Point mutations in a minibinder against a Chromobacterium HPt domain-containing protein

The target, an HPt domain-containing protein from Chromobacterium (possibly just one domain of it): MMKSEYEGNNVSHSVLRMAIERIQADFLRLSMLFESGDYDGMINISHSLAGLSLYLNLEDLAACCSEIENISLRRDVERVKEEMENLREKVRCAMDILKDRIISEGQKE

The starting minibinder, 74 residues long: SLEMLMEIKEILEKRYDDIRTNNAPKQSKDDFWEALSEVEAYLKRIRKSGEYPDEIQELLDMVDEYKQWLRDNP

Co-folded model of the target and the binder:
Amino acid sequence: MMKSEYEGNNVSHSVLRMAIERIQADFLRLSMLFESGDYDGMINISHSLAGLSLYLNLEDLAACCSEIENISLRRDVERVKEEMENLREKVRCAMDILKDRIISEGQKE
Amino acid sequence: SLEMLMEIKEILEKRYDDIRTNNAPKQSKDDFWEALSEVEAYLKRIRKSGEYPDEIQELLDMVDEYKQWLRDNP
């Protein structure tokens, strides 16, 4: 077993696990900010989560986060409420995708 | 809302179980500490409304317990 290939796979594996934790934390942050009516906070967190999602090729989650950022900028309270429900579903899907990627990477090793 | 409190509980419990059973690295523990602190601040803020006092206190006690474990297992 070549050490360099194994270490490269371990780093990717660690990045995916870290991403799962950050997506869960950011979702919780958005939920608490929404309940508090803190739309400036929502803009900041949704922007950050959209960037992470794009980095991970999670297009549906990234699009949802970008929409939440835009409607939070406009203070469109009713649309933010609707998109937060969509976000919950997209986060669930993203978690499944990332977990499958971890399993696939582990099997190659 | 009560649904939000239940969701907070589920997320924190799953994170705690993962961190404890997987001998998580320091970064994951530090991230969890930060999340616990944010939840604590949120819970203390909404506690002022007087709604769901027992449920909020249960979550605050859970946050304290998880923070203590993190202190004991750096």

The site was a helical surface of the target, with hydrophobic Phe27, Leu28 and Met32 among charged Glu21, Arg29, Glu35 and Arg88. The binder initially met it with Met4, Glu7 and Ile11 from helix 1, and with a face of helix 2 running from Ser28 to Arg45. All structures and binding outcomes here were predicted in silico, and none was measured. Each variant carried one mutation in the binder and was compared with the running best, which at first was the starting design.

1. The helix 2 mutation p.Val39Gln was predicted to weaken binding. Val39 had rested against target Met32, whereas the glutamine variant could not be placed on the target with confidence. A polar amide was probably a poor substitute for a small hydrophobic group beside methionine.

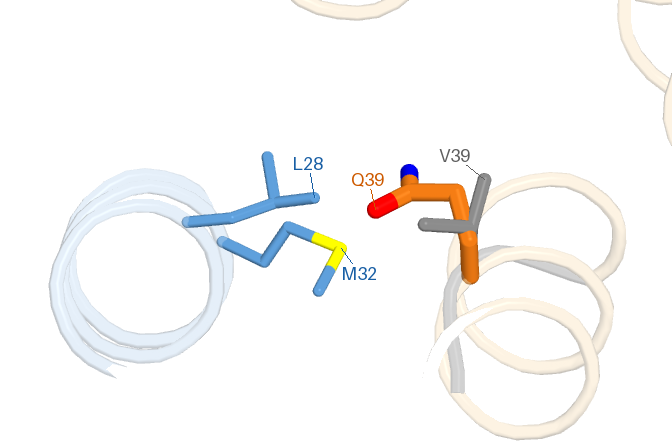
Close-up of p.Val39Gln laid onto the earlier design's pose, with the old side chain gray, the new one orange, and target Leu28 and Met32 blue. Here and below, any dashes link polar atoms that lie close in one sampled model; the discussion ignores those that don't recur across predictions.

2. With p.Leu12Met, in helix 1, the modelled interface deteriorated. Leu12 had only grazed target Leu28, and the variant had no reliable bound position. So marginal a contact did not explain the loss, although leucine may have helped the binder's own helices pack.

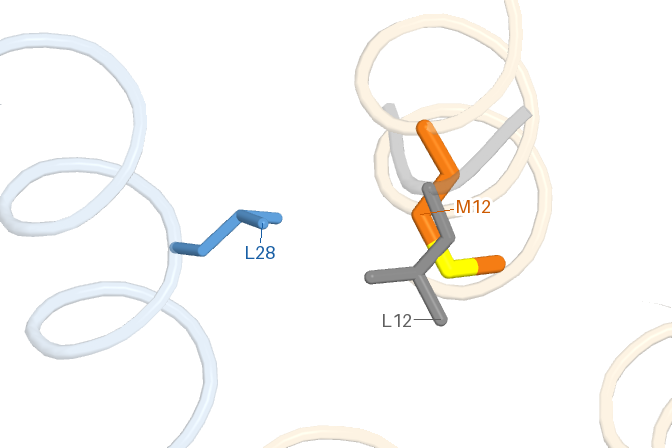
The p.Leu12Met mutation beside target Leu28.

3. In helix 2, p.Tyr42His was predicted to be deleterious. The tyrosine had lain against target Met32 and Glu35, and no convincing complex emerged with histidine. The smaller, more polar ring may have covered the methionine less well.

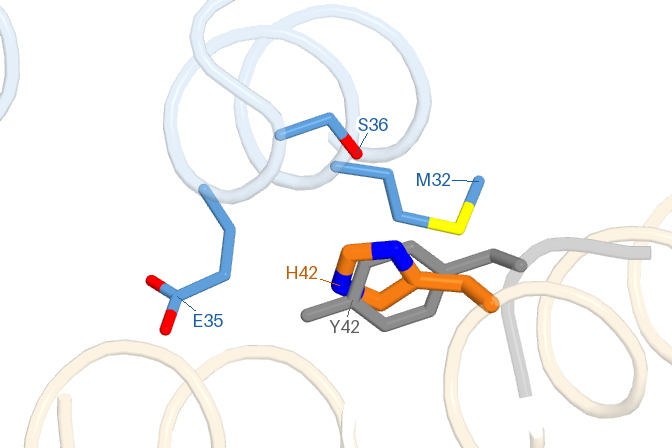
The p.Tyr42His mutation with target Met32, Glu35 and Ser36.

4. Near the start of helix 1, p.Met4Tyr was predicted to destabilize the complex. Met4 had fitted against target Ser31, Met32 and Glu35, while the tyrosine variant's placement was uncertain. A rigid aromatic ring was plausibly too bulky for that spot.

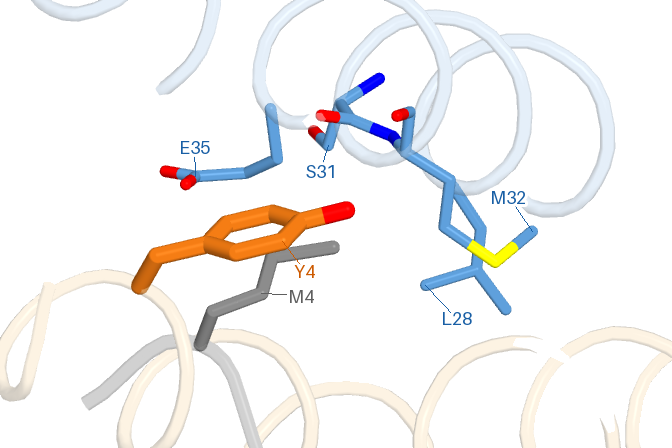
Target Leu28, Ser31, Met32 and Glu35 around p.Met4Tyr.

5. The p.Val39Arg mutation was predicted to be harmful. As with glutamine, valine's contact with target Met32 gave way to a complex too uncertain to interpret. Together, these variants suggested that long polar side chains, charged or not, suited this hydrophobic position poorly.

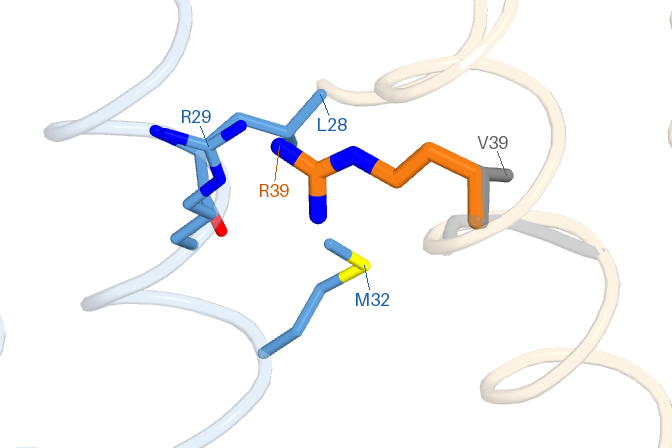
The p.Val39Arg variant laid onto the earlier design's pose, with target Leu28, Arg29 and Met32.

6. After p.Arg15Val in helix 1, the modelled interface deteriorated. Arg15 had only brushed target Glu21 and Gln24, and the valine variant gave no dependable arrangement. Possible causes included a lost attraction to the glutamate and valine's lower helix propensity.

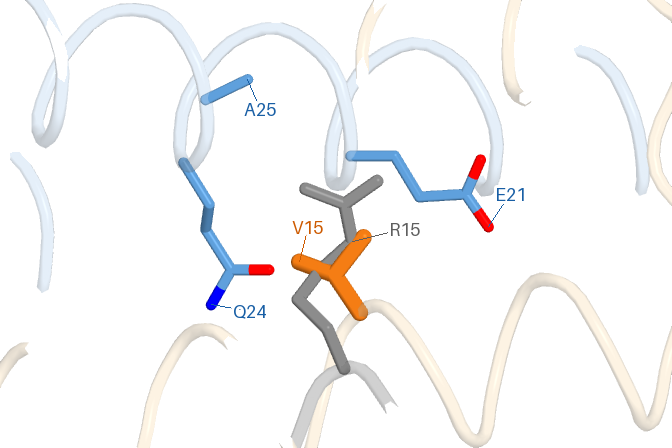
The p.Arg15Val mutation with target Glu21, Gln24 and Ala25.

7. The helix 1 mutation p.Glu7Asp was predicted to strengthen binding greatly. Glu7 had contacted target Phe27 and formed a salt bridge with target Arg88. Asp7, a methylene shorter, kept both interactions and also packed against the arginine. Elsewhere, binder Glu3 gained packing and a salt bridge with that same arginine, and binder Ser1 gained a hydrogen bond to target Glu35. The shorter acid may have let the binder's N-terminal end settle closer to the target. This variant became the running best.

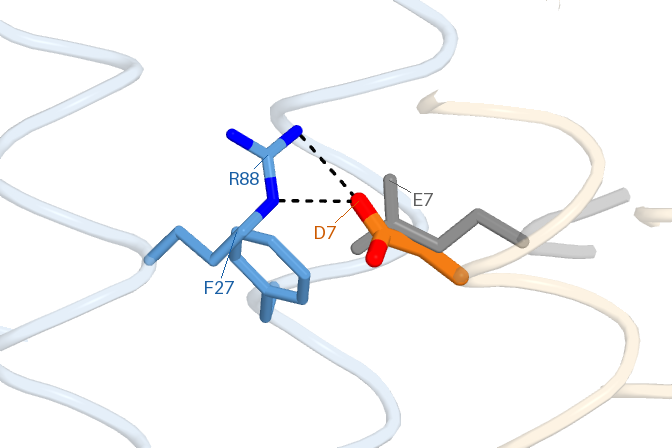
Target Phe27 and Arg88 alongside p.Glu7Asp.

8. With p.Met4Leu added, the modelled interface improved. Leu4 met the same target residues as methionine had, Ser31, Met32 and Glu35, so the contacts alone did not explain the gain. A more compact, less flexible side chain may have been easier to accommodate. The mutation was carried forward with Asp7.

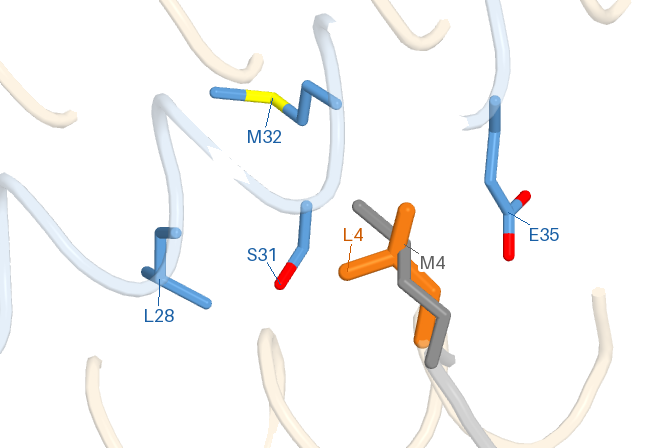
The p.Met4Leu mutation with target Leu28, Ser31, Met32 and Glu35.

9. In helix 2, p.Ala35Leu was predicted to be beneficial. Ala35 had made no consistent contact, but leucine reached target Ala25, probably filling a gap with nonpolar surface. The gain came even though binder Lys14 now sat near target Lys99, a potentially repulsive pairing. Leu35 joined Asp7 and Leu4 in the running best.

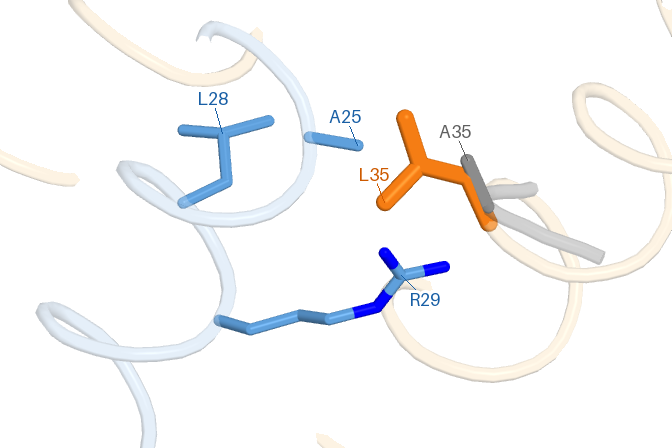
Target Ala25, Leu28 and Arg29 around p.Ala35Leu.

10. The isomer swap p.Leu35Ile was predicted to be neutral. Isoleucine kept the contact with target Ala25 and also touched target Leu28 and Arg29. Either medium-sized aliphatic side chain apparently filled the space well enough, and touching more residues brought no advantage. Leu35 stayed.

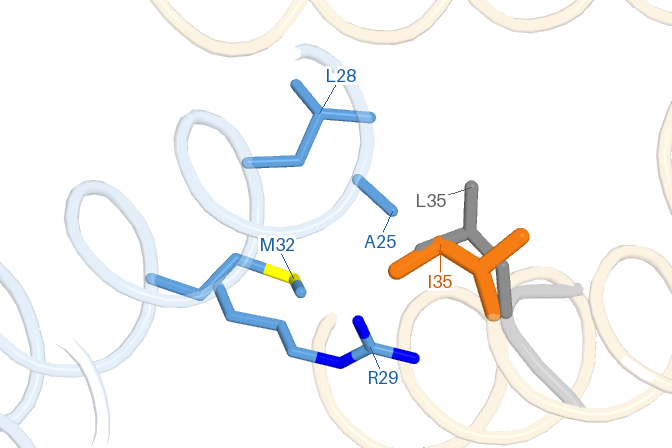
The p.Leu35Ile mutation with target Ala25, Leu28, Arg29 and Met32.

11. The p.Leu4Pro mutation was predicted to be harmless. Proline kept leucine's contact with target Glu35 but not those with Ser31 and Met32. Binder Ser1 lost a hydrogen bond to target Glu35, and binder Glu3 lost its packing and salt bridge with target Arg88. In possible compensation, binder Arg15 hydrogen-bonded to the backbone of target Glu21, and binder Tyr42 packed against target Glu35. Proline is compact and often tolerated in a helix's first turn, which may also have mattered. The running best kept Leu4.

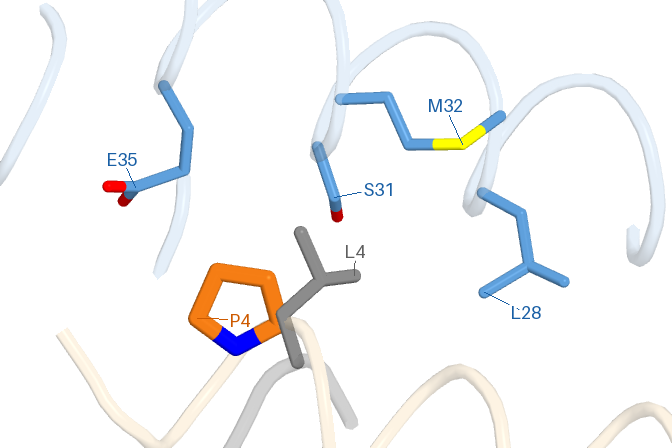
Target Leu28, Ser31, Met32 and Glu35 near p.Leu4Pro.

12. With p.Leu35Trp, the modelled interface deteriorated sharply. Tryptophan retained leucine's packing against target Ala25, hydrogen-bonded to that residue's backbone, and reached target Leu28 and Arg29. However, binder Arg15 lost its contact with target Glu21. The large indole may have disturbed the fit of the surrounding helices despite its own added contacts, and it was not kept.

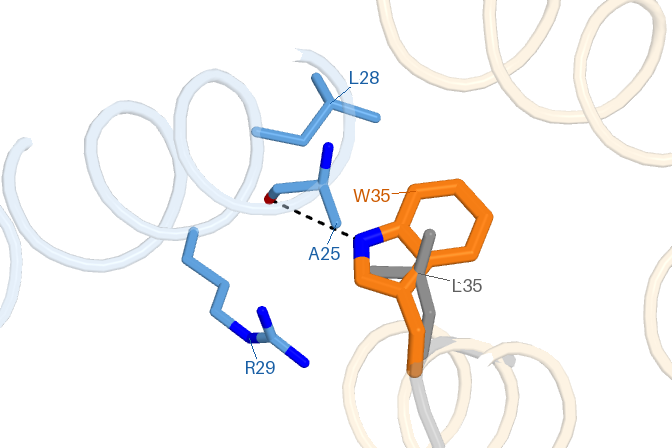
The p.Leu35Trp mutation with target Ala25, Leu28 and Arg29.

13. In helix 3, p.Arg71Lys was predicted to be neutral. Neither side chain engaged the target consistently, and the positive charge was preserved. The running best was unchanged.

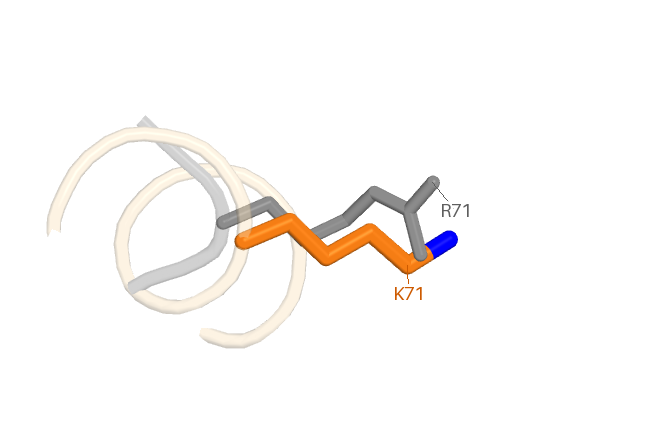
The p.Arg71Lys mutation, with no target residue near enough to draw.

14. At the C terminus, p.Pro74Ala left the modelled interface about as good as before. This loop position had no lasting target contact with either residue. Binder Ile11 lost its packing against target Phe27, at no evident cost, and the mutation was not carried forward.

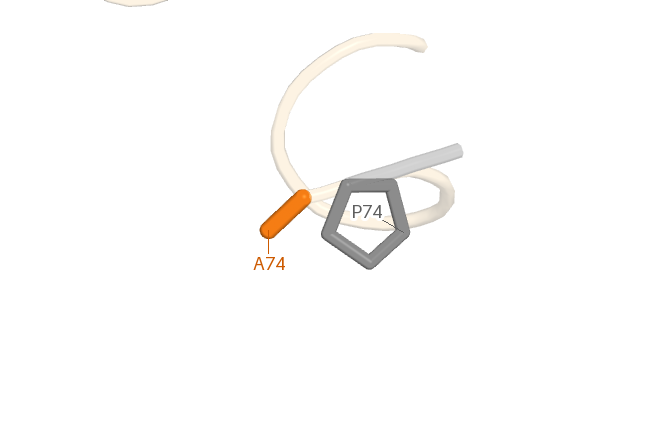
The p.Pro74Ala mutation, with no target residue in drawing range.

15. At the N terminus, p.Ser1Asn was predicted to be harmless. Ser1 had hydrogen-bonded to target Glu35 through both backbone and side chain. Asparagine kept a side-chain bond, which seemed to suffice, while binder Tyr42 switched from hydrogen bonding with that glutamate to packing against it. Ser1 was retained.

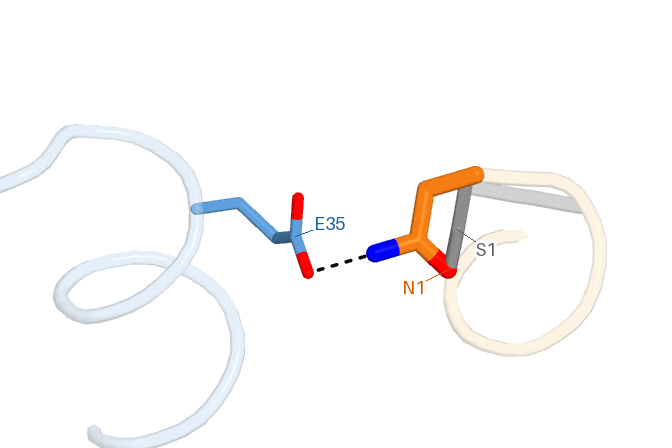
Target Glu35 beside p.Ser1Asn.

16. The helix 2 mutation p.Gln27Glu was predicted to be neutral. Neither the amide nor the acid held a contact with the target, so the new charge probably had little to act on. The contact between binder Ile11 and target Phe27 again dropped out, and the running best stood.

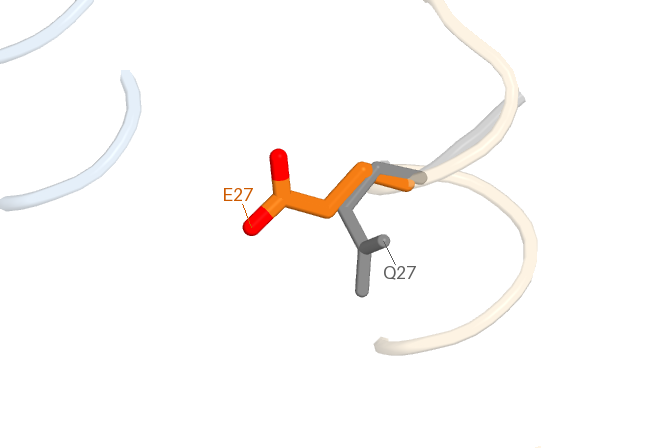
The p.Gln27Glu mutation, with no target residue close enough to show.

17. The p.Ser1Tyr mutation was predicted to weaken binding. Tyrosine merely skimmed target Glu35, giving up serine's hydrogen bonds. Binder Tyr42 also traded its hydrogen bond to that glutamate for packing, but it had done so harmlessly in the asparagine variant. The loss of hydrogen bonding at position 1 was therefore the likelier cause, and serine stayed.

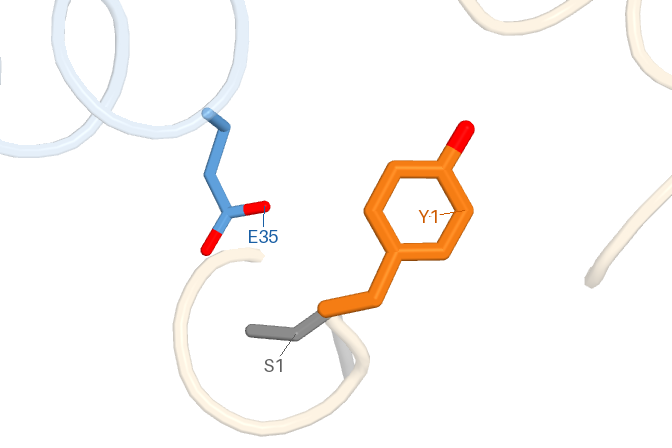
The p.Ser1Tyr mutation next to target Glu35.

18. In helix 1, p.Ile8Met was predicted to be neutral. Ile8 had made only glancing contact with target Leu28, whereas methionine lay against both Leu28 and Met32 of the target. The contacts did not reveal why this extra packing brought no gain, and the mutation was not kept.

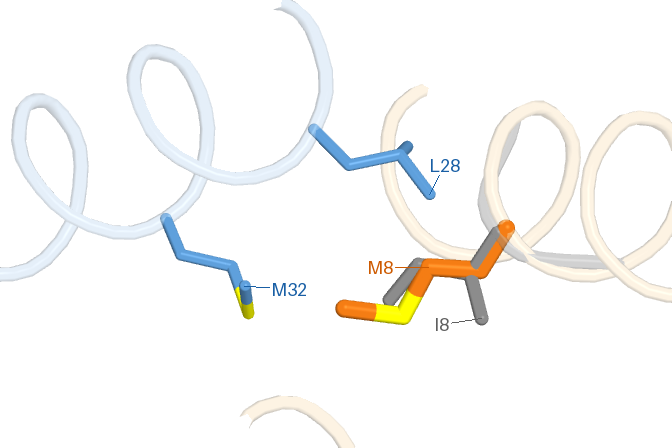
Target Leu28 and Met32 alongside p.Ile8Met.

The best design overall combined p.Met4Leu, p.Glu7Asp and p.Ala35Leu. Its interface was modelled with confidence, and it was predicted to bind far better than the starting design.

Its sequence: SLELLMDIKEILEKRYDDIRTNNAPKQSKDDFWELLSEVEAYLKRIRKSGEYPDEIQELLDMVDEYKQWLRDNP

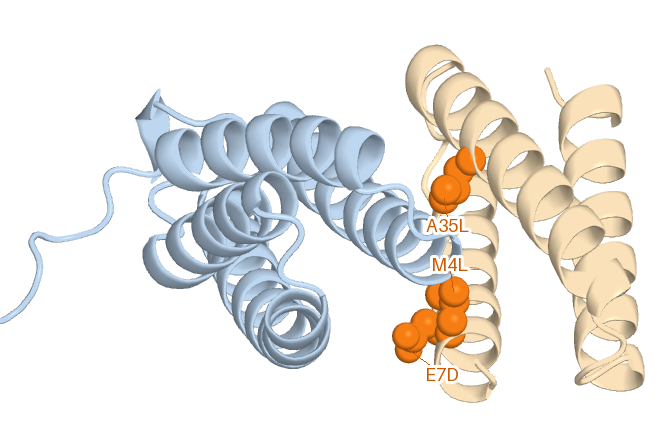
The whole final complex, with the target pale blue, the binder pale orange, and side chains that differ from the start as orange spheres.

On the binder's helix 1 side, the predictions favored aspartate at position 7, which joined Glu3 in pairing with target Arg88 and gave the largest gain. They preferred a compact residue at position 4, where leucine lay against target Ser31, Met32 and Glu35 and proline did about as well. Position 1 suited a small hydrogen-bonding residue, serine or asparagine, facing target Glu35. Binder Ile11 covered target Phe27 and Leu28, though it was never varied.

On helix 2, the predictions favored leucine or isoleucine at position 35 over target Ala25, with binder Val39 and Tyr42 against target Met32. Binder Ser28 and Glu38, also never varied, supplied polar links to target Glu21 and Arg29, respectively.

The predictions disfavored large aromatics at binder positions 1, 4 and especially 35. In the starting design, they also went against long polar side chains at 39, histidine at 42, methionine at 12 and valine at 15. Overall, they favored side chains of suitable size and polarity over those that simply touched more of the target.